# Nanobody edits at a DUF2442 domain surface

A tryptophan on a helix is the most distinctive residue of this site, which otherwise consists largely of strands mixing hydrophobic and charged side chains. The target is a DUF2442 domain-containing protein from Clostridium, and the binder is a 125-residue nanobody. All structures and binding effects described here come from computation, and none has been measured.

Target sequence: MVKEVIPKDDYILQLKLNTKEKILFDVKPYLNIGDFIILKDLKEFENFIADEGGVCWNCGVSLSWDTILK

Starting nanobody: EVQLVESGGGLVEAGGSLRLSCVASGLTSSIKTMAWFRQVPGQEREFVSHIYWSGGGTYYADSVKGRFTISRDNAKNAMYLQMNELKPDDTAVYYCAAVEGRIIGVIDPEDVDFWGQGTQVTVSS

Predicted complex (target, then binder):
């Protein structure tokens, strides 16, 4: 289970699992898809909530944990 | 250095209200979550609530949900805890806490990066 999400440089999300394992997820492949282009603005990229389902950005786009962790 | 200073504690009758403040200094851009914990002597620190330092994320422990409201004012580097319908079981030292990442759900005390000094809240019956 993901417990912590830290936005890093270059559109990377660092995920910390409840096991303390750290995973890096690269958002850049999504930045040319639909409304994800909004996340190119770093203020928007850092403006998200996370829950048991995934990451939801304020601008309205989201990615599920199934997508991020596959 | 990150420093967190709590204020607003005191003595209040059951059913009453208090508002706690935490003023932060030296916050780095890596601090993403601020939180309240509380501790009764002889017990471990108990998670109360957290708020993301930007955006709209908040989370509450079940024991305070509906009675407590966490909020922030980034212009003042301040976080607040509005405590309504206080019960004797809410008596504790309340701590402000800061965490580097965005936390999902309850924060374990071992994952807190910075602590304040605490402010006493006493709820009389």
């Amino acid at each position: 289970m993901v417990k912590e999400v830290i936005p890093k440089d270059d559109y990377i999300l660092q995920l910390k699992l409840n096991t303390k394992e750290k995973i890096l997820f690269d958002v850049k492949p999504y930045l040319n898809i639909g409304d994800f282009i909004i996340l190119k603005d770093l203020k928007e990229f850092e403006n998200f909530i996370a829950d048991e389902g995934g990451v939801c950005w304020n601008c309205g786009v989201s990615l599920s944990w199934d997508t991020i962790l596959k | 250095e990150v420093q967190l200073v709590e204020s607003g504690g005191g003595l209040v009758e059951a059913g009453g209200s208090l508002r706690l403040s935490c003023v932060a200094s030296g916050l780095t851009s890596s601090i993403k979550t601020m939180a309240w914990f509380r501790q009764v002597p002889g017990q471990e620190r108990e998670f109360v609530s957290h708020i993301y330092w930007s955006g709209g994320g908040t989370y509450y422990a079940d024991s305070v949900k509906g009675r407590f409201t966490i909020s922030r004012d980034n212009a003042k580097n301040a976080m607040y805890l509005q405590m309504n319908e206080l019960k004797p079981d809410d008596t504790a030292v309340y701590y402000c806490a800061a965490v580097e990442g965005r936390i999902i759900g309850v924060i374990d005390p071992e994952d807190v990066d910075f602590w304040g000094q605490g402010t006493q809240v006493t709820v009389s019956s």

Numbering is sequential along each chain and follows no antibody scheme. Every edit is in the binder, and each step is compared with the parent sequence, meaning the best design up to that point.

## 1. G57R and I103Y

G57R adds a long cationic side chain to CDR2, and I103Y puts an aromatic ring in CDR3. The starting design has no reliable pose, so neither original residue has known contacts. Predicted affinity is essentially unchanged. The variant's placement is just as uncertain, and the parent sequence stays.

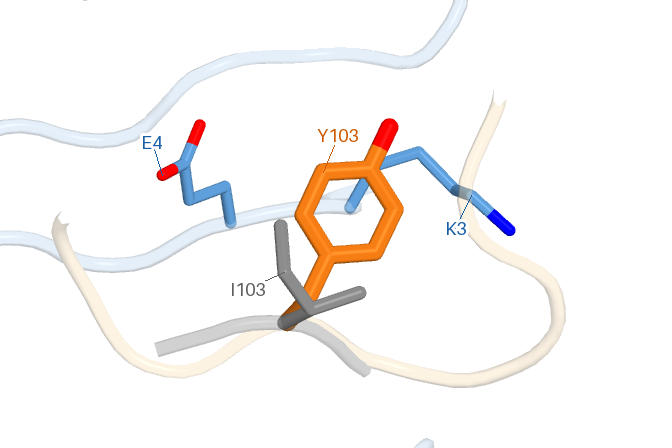
I103Y near target K3 and E4, with the old side chain in gray, the new one in orange and target residues in blue. Each close-up shows one of several predicted models, with close polar atoms joined by dashes; the discussion ignores those that don't recur across predictions.

## 2. G57K

The same glycine, still without defined contacts, becomes lysine. The variant performs about as well as the parent sequence in silico. No dependable pose emerges, and the edit is set aside.

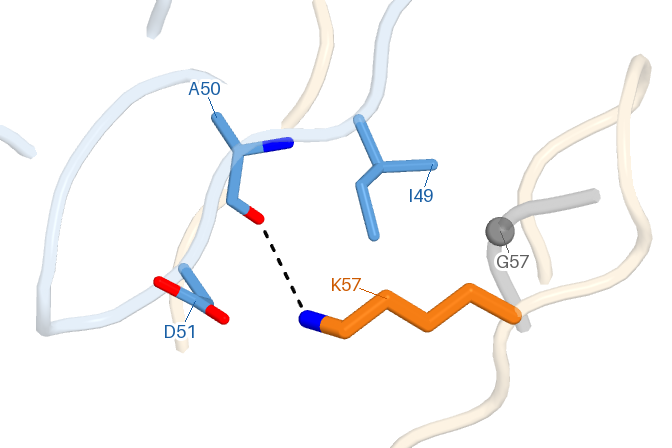
G57K with target I49, A50 and D51.

## 3. G55D and I103V

G55D adds an acid to CDR2, while I103V shortens a CDR3 side chain; neither old residue has an assignable partner. The result is a poorer predicted binder. With its placement also unresolved, contacts cannot explain the decline.

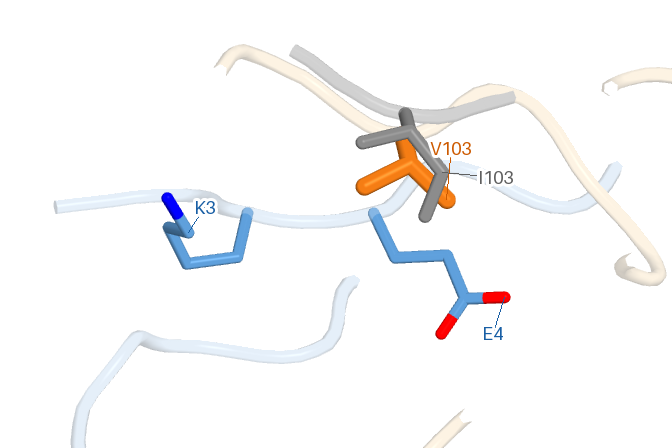
I103V with target K3 and E4.

## 4. T33S and I103P

T33S removes a methyl group in CDR1, and I103P constrains the CDR3 backbone, again at positions with no established contacts. Predicted affinity rises, and both edits enter the parent sequence.

A pose can now be read. Binder S33 makes no persistent contact, and P103 only grazes target K3, E4 and A50. Proline may hold CDR3 in a shape that pairs with the target's strand, although the two edits are not tested separately.

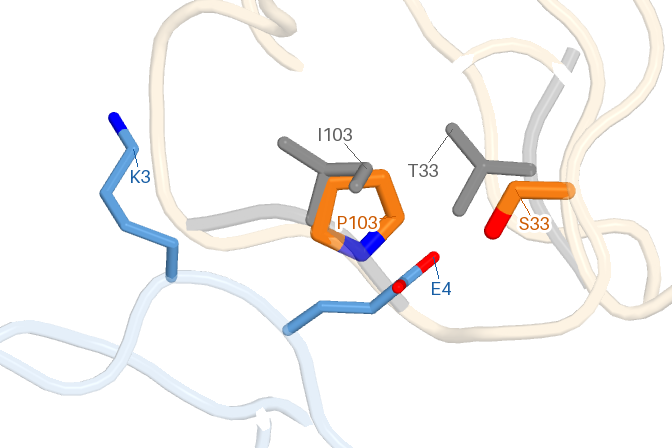
I103P and T33S, with target K3 and E4.

## 5. V99R

Binder V99, in CDR3, brushes target E4 and is replaced by arginine. The variant underperforms in silico. Although a salt bridge might seem possible, the pose becomes uncertain; perhaps the long side chain disturbs the base of the loop.

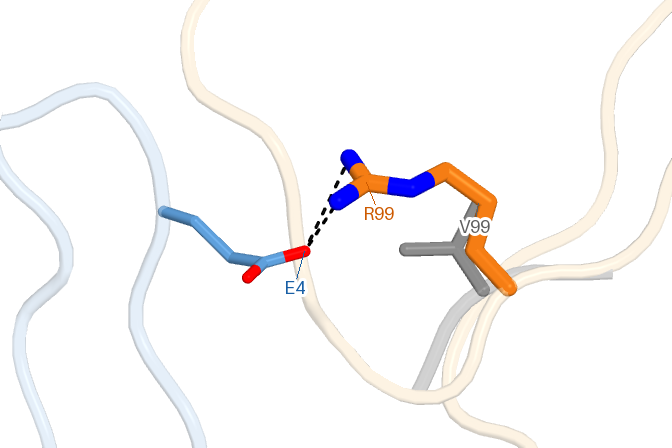
V99R with target E4.

## 6. G55S and R102Y

Binder G55 lies in marginal contact with target N47. Binder R102 pairs backbone to backbone with target V5, hydrogen-bonds to the backbones of E46 and F48, and rests against F48. With serine and tyrosine in their places, the design is a far better predicted binder and becomes the parent sequence.

Y102 keeps the backbone pairing, packs against target V5, P7 and F48, and hydrogen-bonds to E46. S55 contacts target N47 and F48, bonding to the latter's backbone, and binder Y52 also reaches F48. Three contacts are lost: binder K32 with target P7, binder G101 with E4, and binder D108 with K20. A ring with a polar tip plausibly suits this hydrophobic patch bordered by an acid, but serine may share the credit.

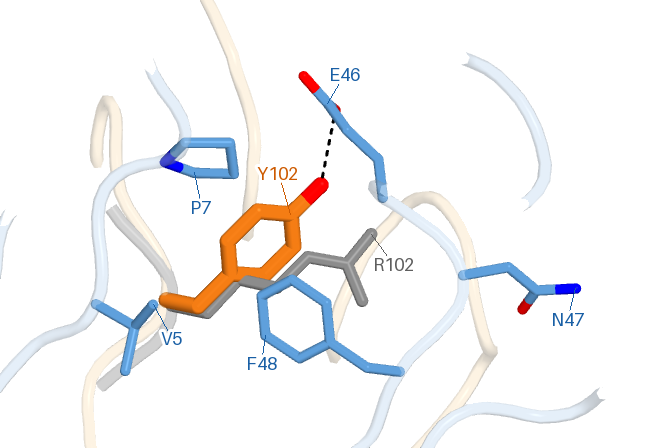
R102Y with target V5, P7, E46, N47 and F48.

## 7. Y102R and P103Y

Y102R restores arginine where tyrosine covers target V5, P7 and F48, and P103Y replaces the proline that skims target K3 and E4. Predicted affinity falls sharply. No reliable pose remains, possibly because ring packing and loop constraint are removed together.

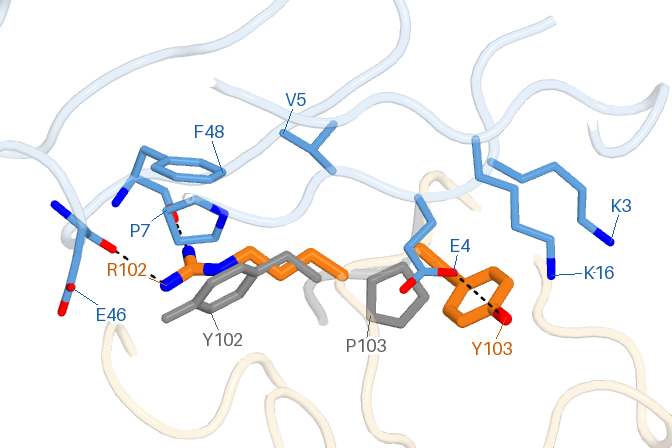
Y102R and P103Y, with target residues including K3, E4, V5, P7 and F48.

## 8. I104D

Binder I104 nestles among target V2, K3, A50, D51 and W65 and forms backbone hydrogen bonds with K3. Aspartate here gives a much poorer predicted binder. The complex can no longer be placed with confidence. This single edit suggests that the pocket needs a hydrophobic occupant: a carboxylate would be partly stripped of water and lie close to target D51.

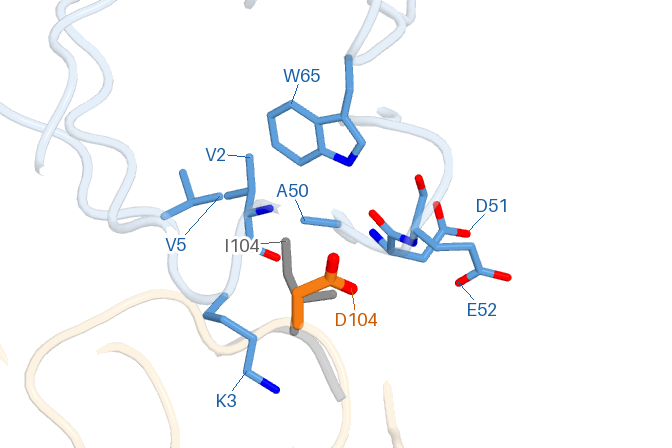
I104D laid onto the earlier design's pose, with target residues including V2, K3, A50, D51 and W65.

## 9. Y52W and Y102D

Binder Y52 lies along target F48, I49 and A50 and hydrogen-bonds to the A50 backbone, while Y102 occupies the patch at target V5, P7 and F48. Changing them to tryptophan and aspartate makes the design underperform badly in silico. Its pose is undefined. Tryptophan lacks the hydroxyl, and aspartate brings an acid near target E46, so either could be responsible.

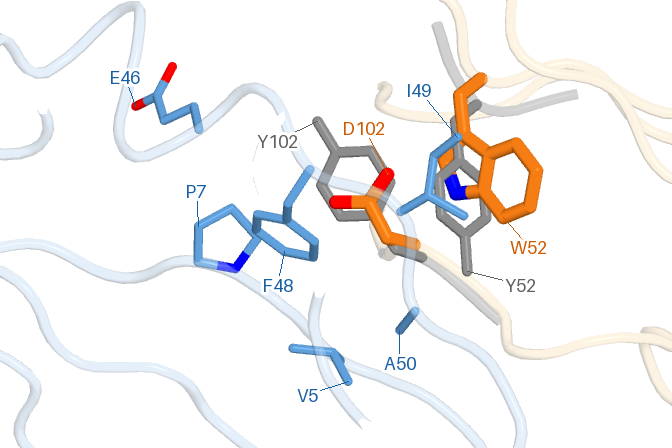
Y102D and Y52W, with target V5, P7, E46, F48, I49 and A50.

## 10. K32H and Y102E

K32H replaces a CDR1 lysine that forms a salt bridge with target E46. Y102E replaces the tyrosine that bonds to the same acid and covers target P7 and F48. A large fall in predicted affinity follows.

H32 touches target P7 but makes no salt bridge. E102 keeps the backbone pairing with target V5 while shifting to I49 and A50, bonding to the A50 backbone, and binder G101 regains its bond to E4. These contacts apparently cannot replace the charge pair and the aromatic packing.

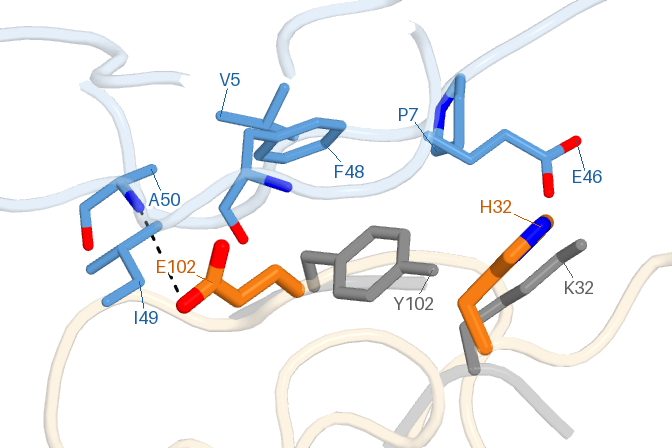
Y102E and K32H, with target V5, P7, E46, F48, I49 and A50.

## 11. K32E and D111G

K32E reverses the charge facing target E46, and D111G removes a CDR3 acid that bridges target K16 and K20. The variant is a far poorer predicted binder.

E32 now sits near the like-charged E46, and G111 has no lasting partner. Binder I104 also loses one backbone bond to target K3, though Y102 gains one to the E46 backbone. Disrupted charge pairing at both sites is the likely cause, in unknown proportions.

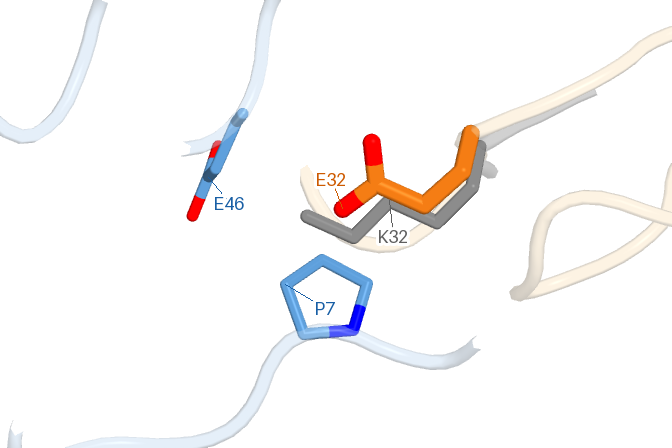
K32E with target P7 and E46.

## 12. Y102W and P103E

Y102W enlarges the ring lying on target V5, P7 and F48, and P103E puts an acid in light reach of target K3 and E4. Predicted affinity drops steeply. The pose is too uncertain to interpret, so a poorly fitting indole cannot be distinguished from the effect of replacing proline.

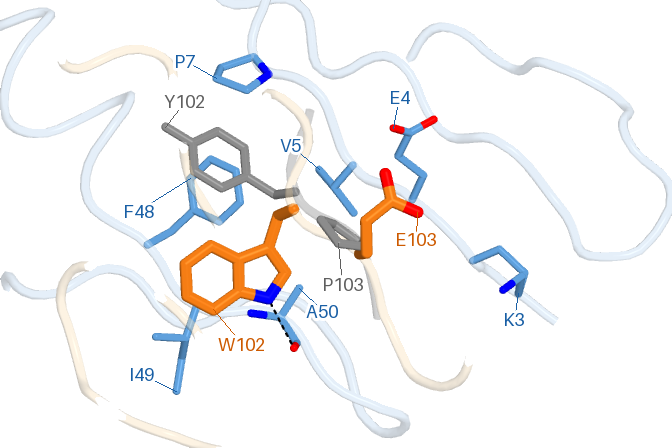
Y102W and P103E, with target residues including K3, E4, V5, P7 and F48.

## 13. G57K

Binder G57, now in slight contact with target I49, again becomes lysine. This variant outperforms the parent sequence in silico and replaces it.

K57 packs against target I49, presumably through its aliphatic stem. Binder S54 gains a hydrogen bond to target N47, Y102 one to the E46 backbone, and D108 recovers its salt bridge with K20. Binder Y52 and S55 both leave target F48. The same edit was neutral in step 2, which suggests that it helps only once the rest of the interface is in place.

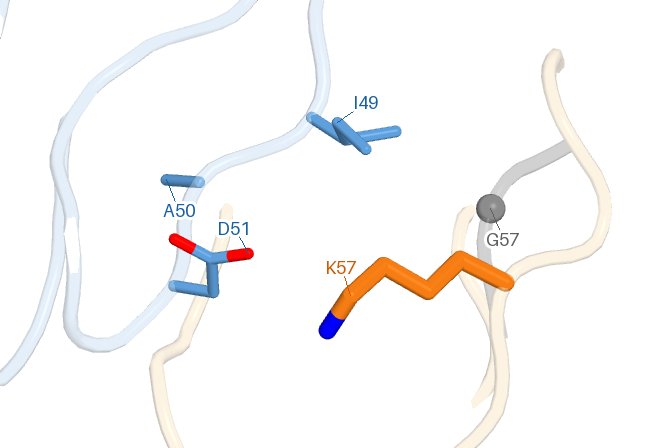
G57K with target I49, A50 and D51.

## 14. Y52S and G101D

Y52S truncates the tyrosine that contacts target I49 and the A50 backbone. G101D adds an acid where glycine passes close to target E4, V5 and I6. The design underperforms by a wide margin in silico. It has no trustworthy pose; lost ring packing, crowding of the strand and repulsion from target E4 are all possible reasons.

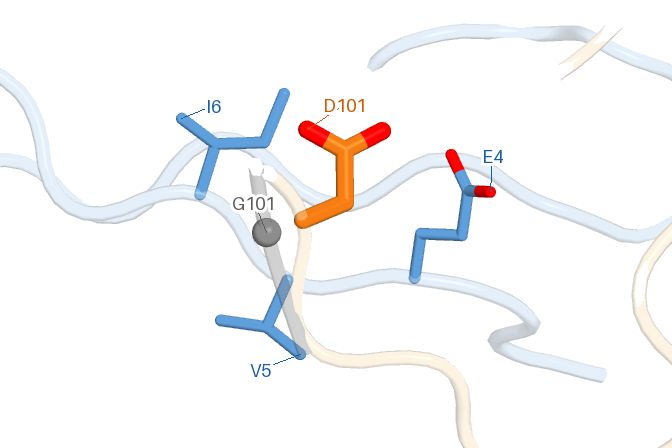
G101D with target E4, V5 and I6.

## 15. Y52I and D111W

Y52I replaces the tyrosine at target I49 and A50, and D111W replaces the acid paired with target K16 and K20. The pair yields a much poorer predicted binder.

I52 makes no stable contact, and W111 lies against both lysines without balancing their charge. Binder S54 and V106 lose their bonds to target N47 and K3, respectively. Binder G101 bonds to target E4, but binder D113 also approaches that acid. Hydrophobic bulk seems a poor substitute for the original polar interactions.

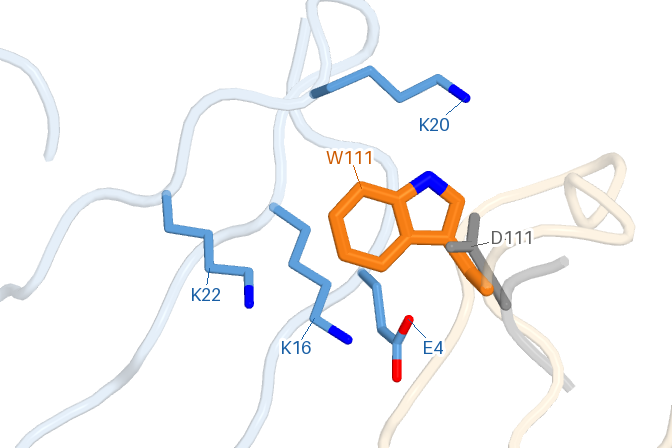
D111W with target E4, K16, K20 and K22.

## 16. Y102W and D111Y

Binder Y102 sits on target P7 and F48 and bonds to the E46 backbone, while D111 bridges target K16 and K20. With tryptophan and tyrosine there, predicted affinity falls a long way. The pose is unresolved, and neither edit can be singled out.

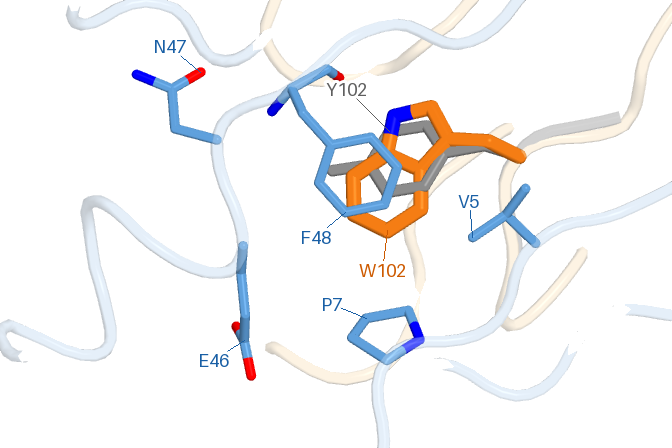
Y102W with target V5, P7, E46, N47 and F48.

## 17. I104V and D111Y

I104V trims one carbon from the side chain that reaches target W65, and D111Y again replaces the acid between target K16 and K20. Predicted affinity falls, though less than in step 16.

V104 keeps target V2, K3, A50 and D51 but no longer reaches W65. Y111 only skims target E4, L17 and K20, and binder S54 loses its bond to N47. The underfilled pocket and missing salt bridges may both contribute. Since D111Y is shared with step 16, tryptophan at 102 appears more damaging than valine at 104.

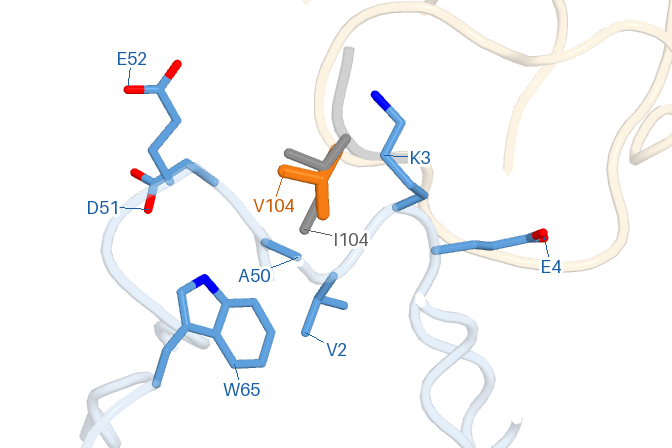
I104V with target residues including V2, K3, A50, D51 and W65.

## 18. Y52R and P103Y

Y52R puts arginine in place of the ring at target I49 and A50, and P103Y replaces the proline bordering target K3 and E4. This is a far poorer predicted binder. Without a dependable pose, the loss cannot be assigned to either position.

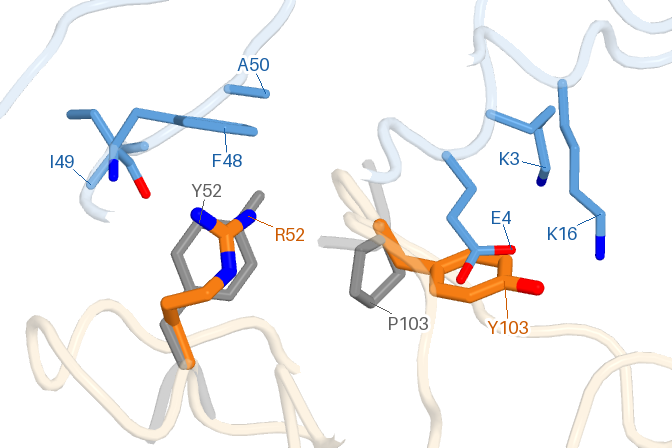
Y52R and P103Y laid onto the earlier design's pose, with target residues including K3, E4, F48, I49 and A50.

## The best design and what the target wants

The best design comes from step 13 and carries T33S, G55S, G57K, R102Y and I103P. It is a far better predicted binder than the start, with a confidently modelled interface.

Final nanobody: EVQLVESGGGLVEAGGSLRLSCVASGLTSSIKSMAWFRQVPGQEREFVSHIYWSSGKTYYADSVKGRFTISRDNAKNAMYLQMNELKPDDTAVYYCAAVEGYPIGVIDPEDVDFWGQGTQVTVSS

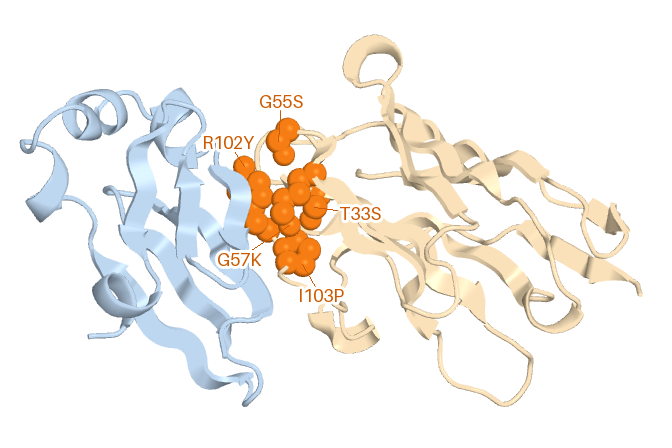
The whole final complex, with the target in pale blue, the binder in pale orange and the side chains that differ from the start as orange spheres.

The predictions favor a CDR3 that pairs with the target's first strand, through backbone bonds from binder 102 to V5 and from binder 104 and 106 to K3. They favor tyrosine at 102 over target P7 and F48, and isoleucine at 104, long enough to reach target W65. Proline between them may help by shaping the loop.

In CDR2, the preferred residues are Y52 against target I49 and A50, S54 bonding to target N47, and K57 resting on I49. Complementary charges complete the interface: binder K32 meets target E46, binder D108, E110 and D111 meet K20, and D111 also meets K16.

The clearest edits to avoid are aspartate at 104 and arginine at 99, each tested alone. The predictions also disfavor replacing binder K32, Y52, Y102, P103 or D111, or placing an acid at 101, although that evidence comes from paired edits.